Side-chain swaps in a nanobody against a DsrE family protein

The target was a DsrE family protein from a Candidatus Manganitrophaceae bacterium.

Target sequence: MKIGILMSTGPEHQNGHTVFALTEAFLATSHEVHLFLMDDGIFHIVKKNKIGIVAKLEKLLSKQMCVSICTQSAEKRGISESETLSGVQWLSQHTLARIVADSDRFLSFGT

Starting nanobody, numbered sequentially along the chain: EVQLVESGGGLVQPGGSLRLSCAASGGTSDFYVMGWFRQAPGKEREFVAAIETREGITAYADSVKGRFTISADNSKNTAYLQMNSLKPEDTAVYYCAKFESFSGEDWGQGTLVTVSS

Co-folded model of the target and the binder:
């Protein structure tokens, strides 16, 4: 089963812990997860953020998990592709609609 | 719209048990997550446990694994948090939250849990 997750809050918000814990549980039950990060959520995959969720997400990327970010959100925040984890896809806003349409289940975590 | 009402908080001795309930009303999604969060005085609100209510998939914070159990009764639109082996560090206001597609997140008013001698 494919599960889409949108997270728009940054690493200092508790949502990162919730999303990581749920993602780990979904992967352990043989689901596929696509995490889409936008707004402040893109900071979860910035390499210089060595604590918490960045290290955990990097560990999960080698499984049935896809992570993507909104290019516009990254551009507005001055984040270049070289500053983010390898293997993360840079996608446009219209891609969110495709992720929703392709997902069997969808969850959003915002402000 | 969506309303969440927590209940079951109270005063309990260390090593004791308590069961929290979160009754949800409203909402339209057949796929959602119910979560429990807590906030101790002077601290940030932190994740405790979550359940995806359709398949019963659960997730827990490391600090409560093995002591707390989240469950749901879909016929009552209610999530439960069974808290066993309670410690003074578990003292906090416990909040219930609901996460679903595109409606964002909804929160309850909180219920106080105090663990002390």
């Amino acid at each position: 089963m494919k599960i889409g997750i949108l997270m728009s809050t940054g690493p200092e918000h508790q949502n990162g812990h919730t999303v990581f814990a749920l993602t780990e549980a979904f992967l352990a039950t043989s689901h596929e997860v696509h995490l889409f990060l936008m707004d402040d959520g893109i900071f979860h995959i910035v390499k210089k953020n060595k604590i918490g969720i960045v290290a955990k997400l990097e560990k999960l990327l080698s499984k049935q998990m896809c992570v993507s970010i909104c290019t516009q959100s990254a551009e507005k925040r001055g984040i270049s592709e070289s500053e983010t984890l390898s293997g993360v896809q840079w996608l446009s806003q219209h891609t969110l609609a495709r992720i929703v349409a392709d997902s069997d289940r969808f969850l959003s975590f915002g402000t | 719209e969506v309303q969440l009402v927590e209940s079951g908080g109270g005063l309990v001795q260390p090593g004791g048990s308590l069961r929290l309930s979160c009754a949800a009303s409203g909402g339209t999604s057949d796929f959602y997550v119910m979560g429990w969060f807590r906030q101790a005085p002077g601290k940030e609100r932190e994740f405790v446990a979550a359940i995806e209510t359709r398949e019963g998939i659960t997730a827990y914070a490391d600090s409560v694994k093995g002591r707390f159990t989240i469950s749901a009764d879909n016929s009552k639109n209610t999530a439960y948090l069974q808290m066993n082996s309670l410690k003074p560090e578990d003292t906090a206001v416990y909040y219930c939250a609901k996460f679903e597609s595109f409606s964002g997140e909804d929160w309850g008013q909180g219920t106080l849990v105090t663990v002390s001698s």

All structures and effects described here come from computational predictions assessed at the binding interface, and none was measured.

The first variant combined E52L, E55D, F99M and S101D. The binder's E52 and F99 had rested on target F26 and F109 respectively, while its E55 hydrogen-bonded to target H31 and its S101 to the backbone of target F106. Incorporating these swaps was predicted to reduce affinity sharply. No reliable binding arrangement emerged, so no single swap could be blamed.

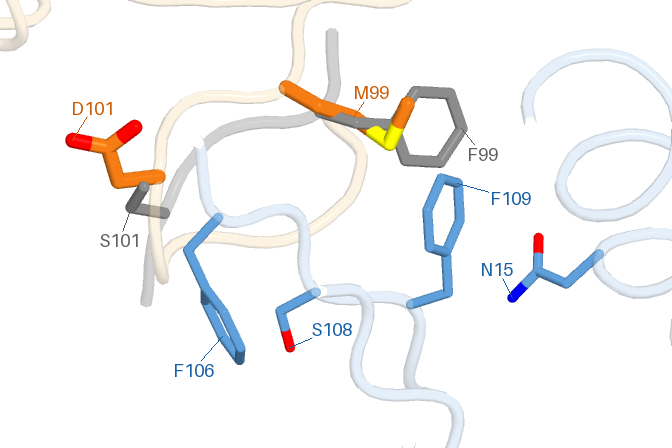
F99M and S101D near target N15, F106, S108 and F109, with old side chains gray, new ones orange and target residues blue. The close-ups each come from a single predicted structure, whose polar contacts are dashed; the description keeps to bonds found in a majority of the models.

Next came V33I, E55F and T58I. Binder V33 had nestled against target L22 and L107, E55 bonded to target H31, and T58 grazed target A25. Predicted binding with these swaps worsened greatly. The complex was too uncertain to read, though crowding was plausible with every side chain larger.

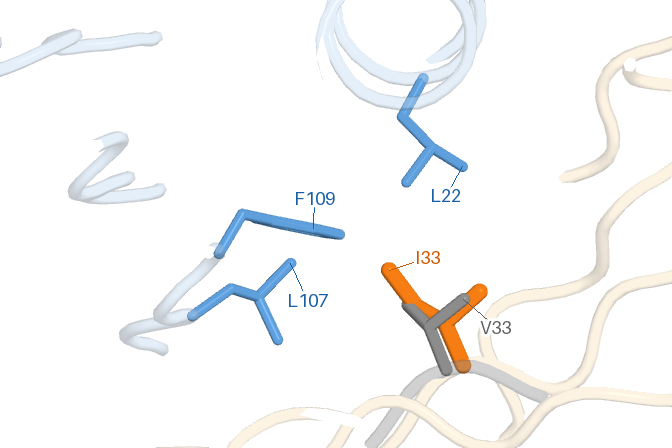
V33I beside target L22, L107 and F109.

I57W and F102L replaced a CDR2 isoleucine lying on target A25 and F26 and a CDR3 phenylalanine lying on target V100 and F106. Modelled binding to the target under this pair was severely impaired. Both positions remained hydrophobic, so shape may have mattered, but there was no dependable structure to check.

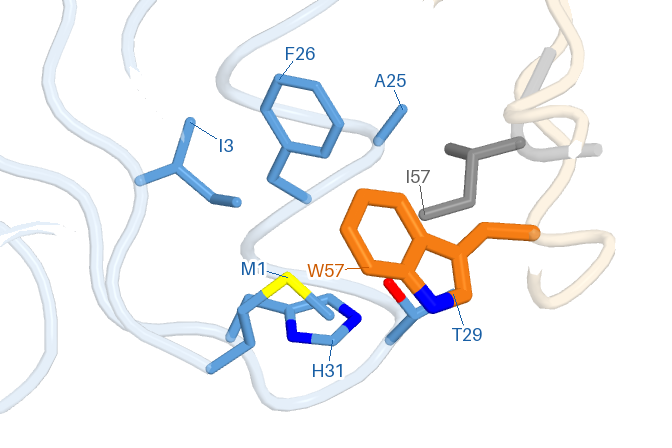
I57W among target M1, I3, A25, F26, T29 and H31.

Another variant joined R54K and I57T with F102L. Binder R54 had leaned on target R105, bringing like charges together, while I57 and F102 covered the hydrophobic patches just described. For this variant, predicted binding deteriorated badly, and its placement was uncertain. Lysine would have kept the repulsion, and threonine offered less nonpolar surface.

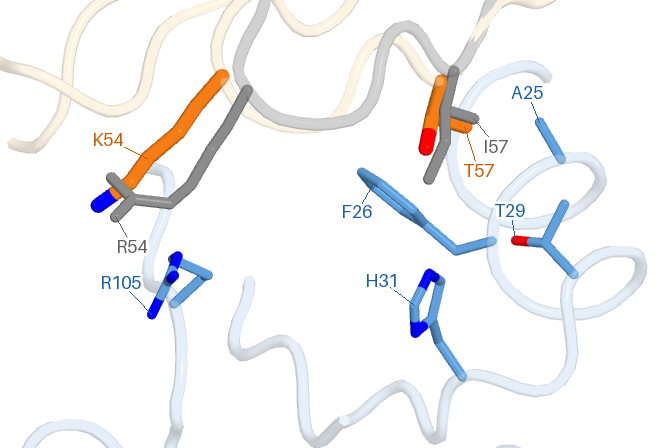
I57T and R54K with target A25, F26, T29, H31 and R105.

F31M and G104A altered a CDR1 ring spread across target R105, F106 and L107, and a CDR3 glycine that brushed target S108. The variant was expected to lose much of the running best's affinity. It found no convincing position, perhaps for want of the flat ring or of glycine's flexibility.

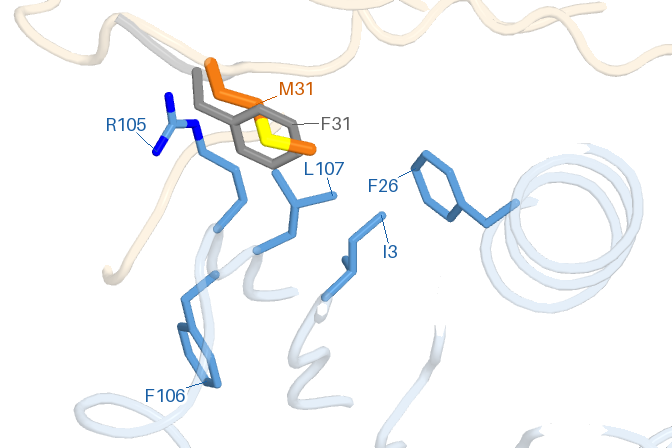
F31M near target I3, F26, R105, F106 and L107.

F31P and I57T changed that same binder ring together with the isoleucine on target A25 and F26. Incorporating them lowered predicted affinity steeply. The model gave no trustworthy complex, possibly because both hydrophobic contacts had been cut back at once. The starting design remained the running best.

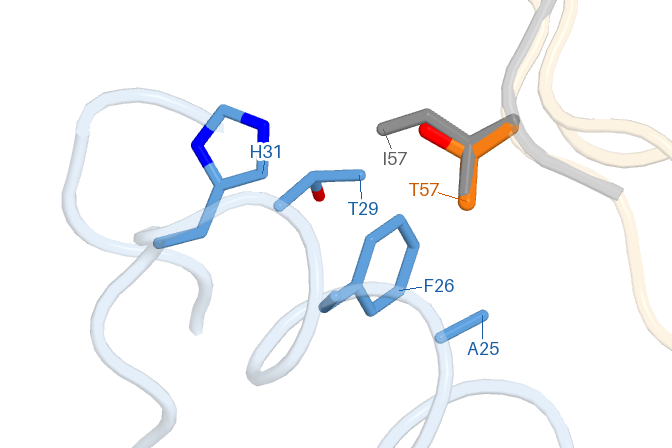
I57T near target A25, F26, T29 and H31, with the variant overlaid on the earlier design's pose.

F99W and F102S changed the CDR3 rings that met target F109 and target V100 and F106, respectively. Computed binding with this pair worsened. Binder W99 reached target T18 as well as F109, and E55 picked up target M1. However, S102 only skimmed target S108, and binder S101 lost its bond to the target F106 backbone. Those losses apparently outweighed the larger ring.

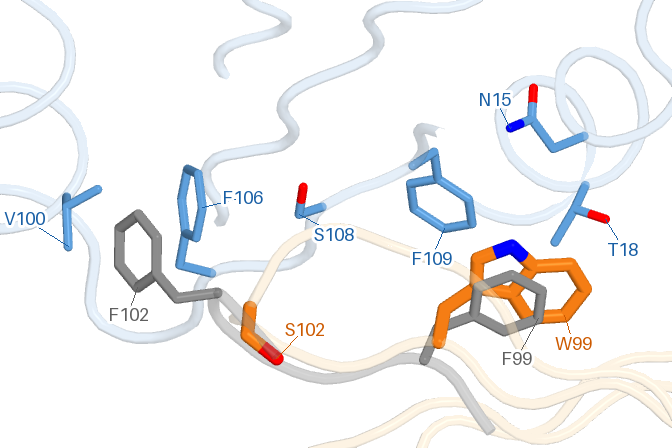
F99W and F102S with target N15, T18, V100, F106, S108 and F109.

F99W then appeared with E100D and S103G. Binder F99 had lain on target F109, E100 just reached target L107 and S108, and S103 had no consistent partner. Predicted binding under these swaps was improved, and all three were carried forward.

Binder W99 spanned target N15, T18 and F109, D100 formed a backbone-to-backbone hydrogen bond with target S108, and G103 approached target S108, G110 and T111. Binder F47, A50 and E55 gained contact with target H17, L22 and M1 respectively, although E55 let go of target H31 and F102 left target F106. Broader packing and backbone pairing probably worked together, since tryptophan had not sufficed in the preceding variant.

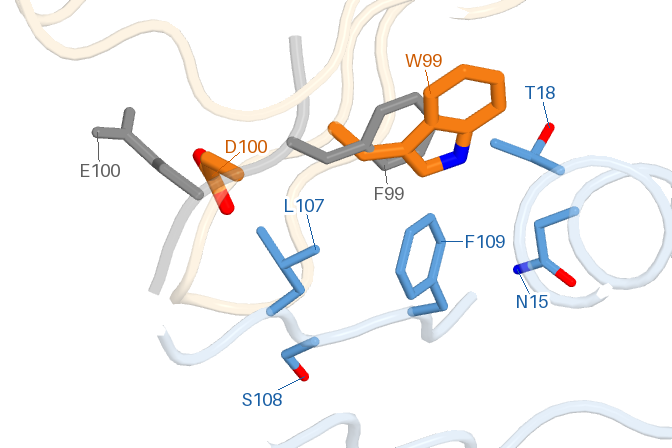
F99W and E100D with target N15, T18, L107, S108 and F109.

Y32Q, R54L and E55P followed. Binder Y32 had grazed target L107, R54 crowded target R105, and E55 rested on target M1. For this variant, modelled binding deteriorated. Q32 bonded to the target F106 backbone, L54 to target R105 through its own backbone, and G103 to the target G110 backbone. Yet binder D100, S101 and E105 lost their hydrogen bonds to target S108, F106 and N15, which seems to have been a poor trade.

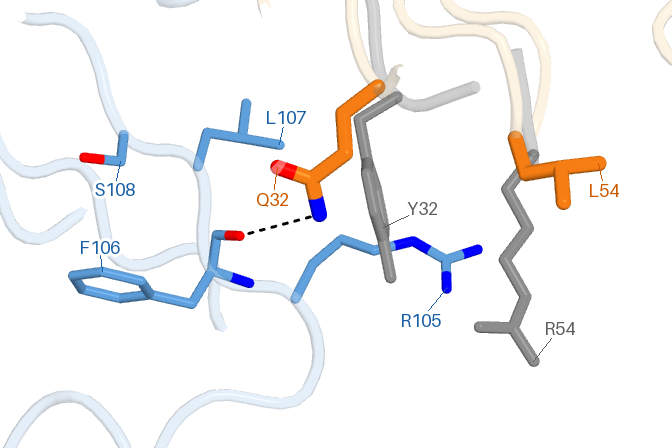
Y32Q and R54L beside target R105, F106, L107 and S108.

A59Y, S101Y and G103H put rings in place of small residues. Binder A59 had sat against target A21 and L22, S101 against target F106, and G103 near the target's C-terminus. The variant was predicted to lose affinity heavily. No credible complex formed in the model, suggesting that at least one site lacked room.

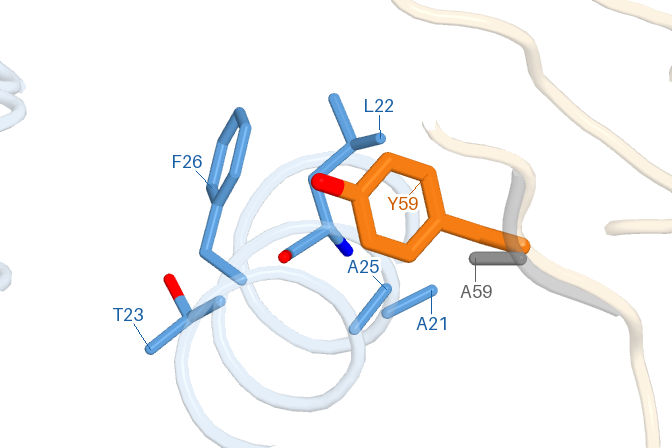
A59Y near target A21, L22, T23, A25 and F26, with the variant overlaid on the earlier design's pose.

R54H, S101R and E105K replaced the binder's arginine beside target R105, its serine bonded to target F106, and its glutamate bonded to target N15. Incorporating them was predicted to reduce affinity greatly. The binder's position was unresolved, but the swaps may have broken both hydrogen bonds.

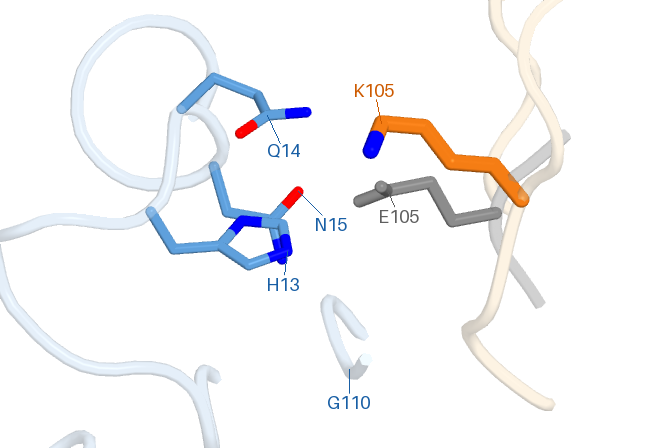
E105K near target H13, Q14, N15 and G110.

T53M and T58P lay at the margins of CDR2, where binder T53 had no regular target contact and T58 only brushed target A25. Predicted binding with them improved, and both joined the running best. The contacts were unchanged and did not explain the gain. Proline may have stiffened the backbone beside binder I57 and A59.

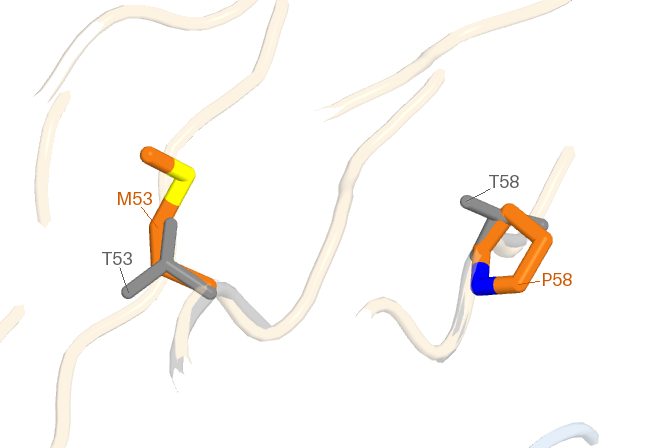
T58P and T53M, with no target residue near enough to draw.

D100T and S101G changed the CDR3 residues bonded to the backbone of target S108 and F106. Computed binding under this pair was impaired. T100 kept its backbone bond, but G101 made only glancing contacts. Binder E105 also lost its bond to target N15, while E55 regained target H31. Replacing serine with flexible glycine may have loosened the loop.

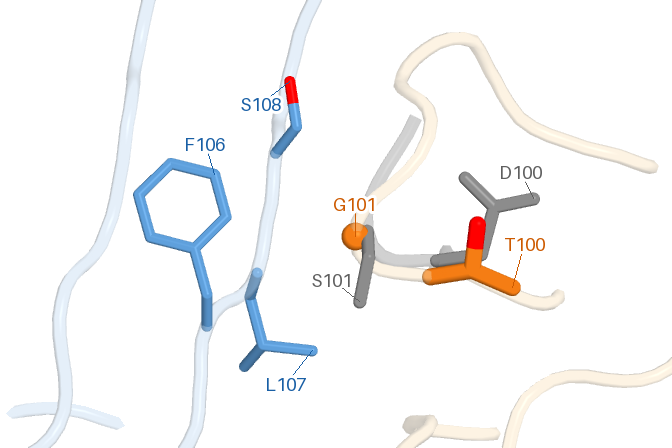
S101G and D100T along target F106, L107 and S108.

The next variant carried D30S, E52V, R54S and F102S. Binder D30 had no steady partner, E52 lay on target F26, R54 faced target R105, and F102 by now only grazed target S108. For this variant, predicted binding improved, making it the running best.

Binder V52 gave target F26 a nonpolar neighbor, S54 made no lasting contact, and G103 gained a backbone bond with target G110. Binder A50 eased off target L22, and S101 lost its hydrogen bond. Removing a charge from the ring's surface and a repulsion from target R105 probably helped, though neither was tested alone. F102S may have been tolerable now because that ring had already lost its packing.

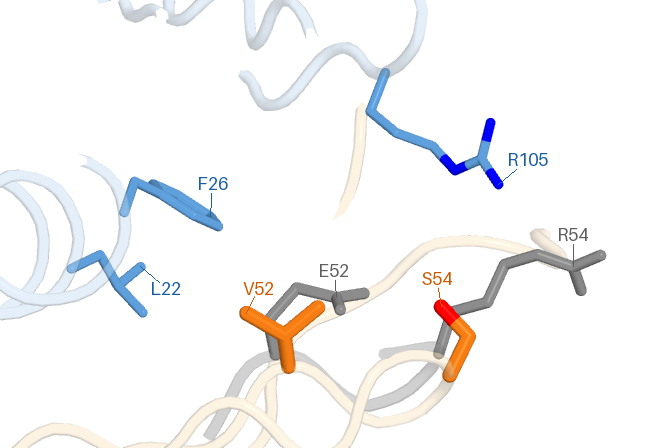
E52V and R54S with target L22, F26 and R105.

A50S and D100S changed a binder alanine lightly touching target T18 and L22 and the aspartate paired with the target S108 backbone. The variant was predicted to lose a great deal of affinity. S100 kept the backbone bond, S50 still grazed target L22, and binder A59 lost its packing there. A hydroxyl may have suited that leucine poorly, but these small shifts hardly explained so large a drop.

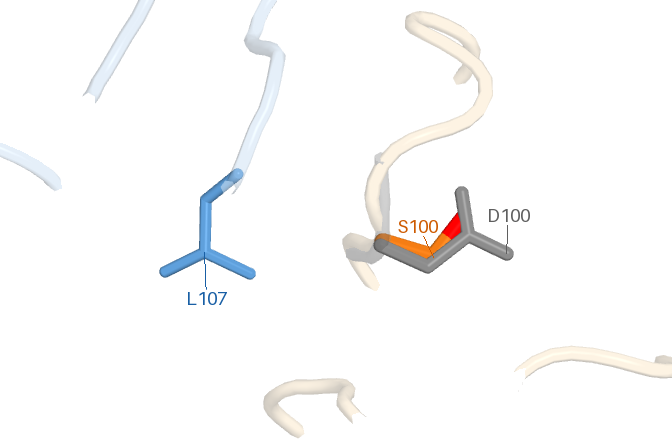
D100S beside target L107.

F31W, V33Y, E55D and S101T came together. Binder F31 had covered target R105 to L107, V33 met target L22 and L107, and S101 lay on target F106. Binder E55 touched target M1 and formed a salt bridge with target R105. Incorporating these swaps cut predicted affinity drastically, leaving no reliable structure. The larger CDR1 residues may not have fitted, and aspartate may have been too short for the bridge.

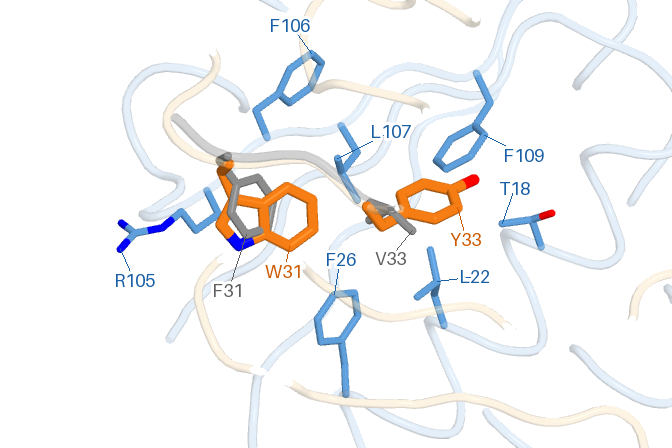
F31W and V33Y near target T18, L22, F26, R105, F106, L107 and F109, with the variant overlaid on the earlier design's pose.

I57W, P58Y, W99Y and S101W involved the binder's I57 on target A25 and F26, P58 near target A25, W99 on target T18 and F109, and S101 on target F106. Modelled binding with them worsened greatly. W57 spread over target M1, I3, F26, H31 and R105, and Y99 hydrogen-bonded to target T18. However, binder E55 left target M1, and D100 lost its bond to target S108. The added bulk probably disturbed the fit despite the wider contact.

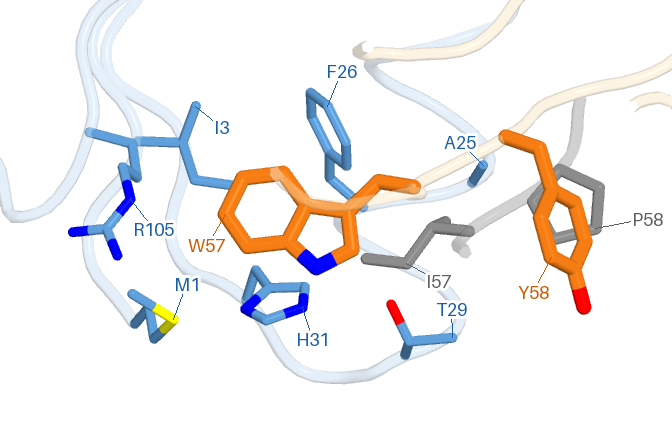
I57W and P58Y with target M1, I3, A25, F26, T29, H31 and R105.

V52L and G103Y changed the binder's valine on target F26 and its glycine paired with the target G110 backbone. Predicted binding under this pair was impaired. L52 additionally reached target L107, but Y103 held no stable contact, and binder D100 and S101 lost their hold on target S108 and F106. Tyrosine may have disrupted a loop shape that needed glycine.

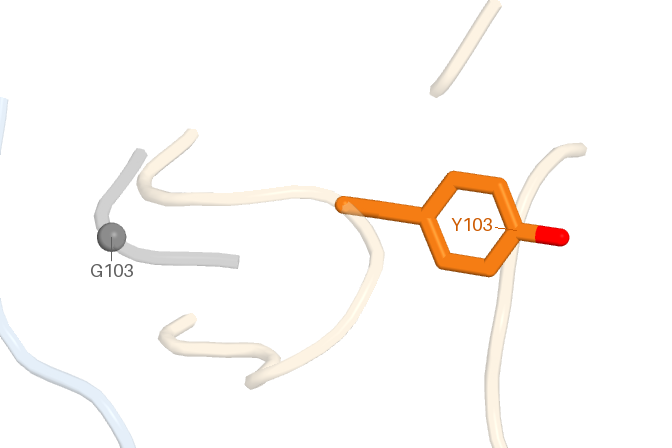
G103Y, with the old binder overlaid on the new pose and no target residue near enough to draw.

F31Q and E55W replaced the binder's ring over target R105 to L107 and its glutamate on target M1 and R105. For this variant, predicted binding deteriorated. Q31 only skimmed target R105 and F106, while W55 covered target I3, F26, R105 and L107. Binder I57, D100 and S101 lost their contacts with target A25, S108 and F106. The new ring apparently could not make up for the missing phenylalanine, salt bridge and backbone pairing.

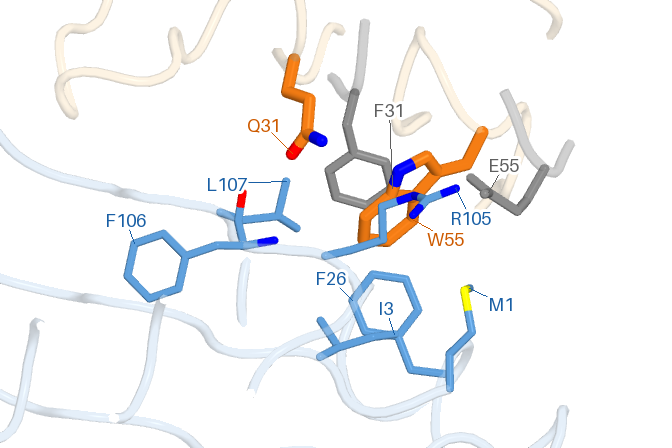
E55W and F31Q with target M1, I3, F26, R105, F106 and L107.

The overall best design carried D30S, E52V, T53M, R54S, T58P, F99W, E100D, F102S and S103G. It was predicted to bind far better than the start, with a confidently modelled interface.

Final sequence: EVQLVESGGGLVQPGGSLRLSCAASGGTSSFYVMGWFRQAPGKEREFVAAIVMSEGIPAYADSVKGRFTISADNSKNTAYLQMNSLKPEDTAVYYCAKWDSSGGEDWGQGTLVTVSS

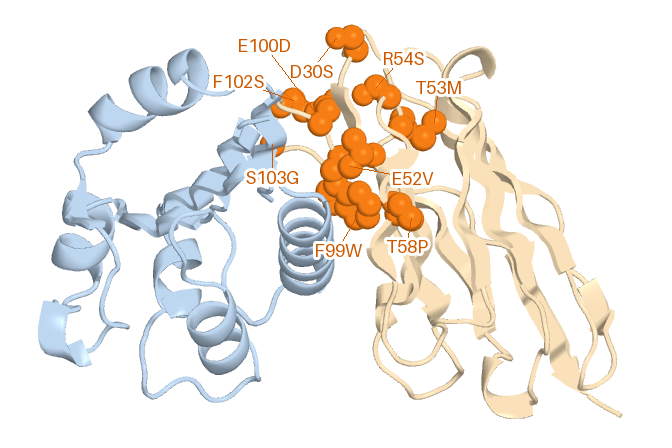
The final complex, with the target pale blue, the binder pale orange and side chains that differ from the start as orange spheres.

The predictions favor a binder that covers the target's helical face with well-fitted nonpolar residues. Binder F37 and W107 met target Q14, and F47 lay across target H17, T18 and A21. Compact side chains did the rest, with binder V33 on target L22 and L107, V52 on target F26, I57 on target A25 and F26, and A59 on target A21 and L22.

Along the target's C-terminal strand and tail, the predictions favor phenylalanine at binder position 31, tryptophan at 99 bridging target T18 and F109, and serine at 101. Binder D100 and G103 supplied backbone bonds to target S108 and G110. Near target R105, the preferred arrangement was glutamate at binder position 55 and a small neutral residue at 54.

The changes to avoid appear to be replacing binder F31, E55, I57 or S101, adding bulk at 33, 59 or 103, and gaining side-chain contact at the cost of CDR3 backbone pairing. Every variant changed several residues, so these preferences remain inferences from combinations.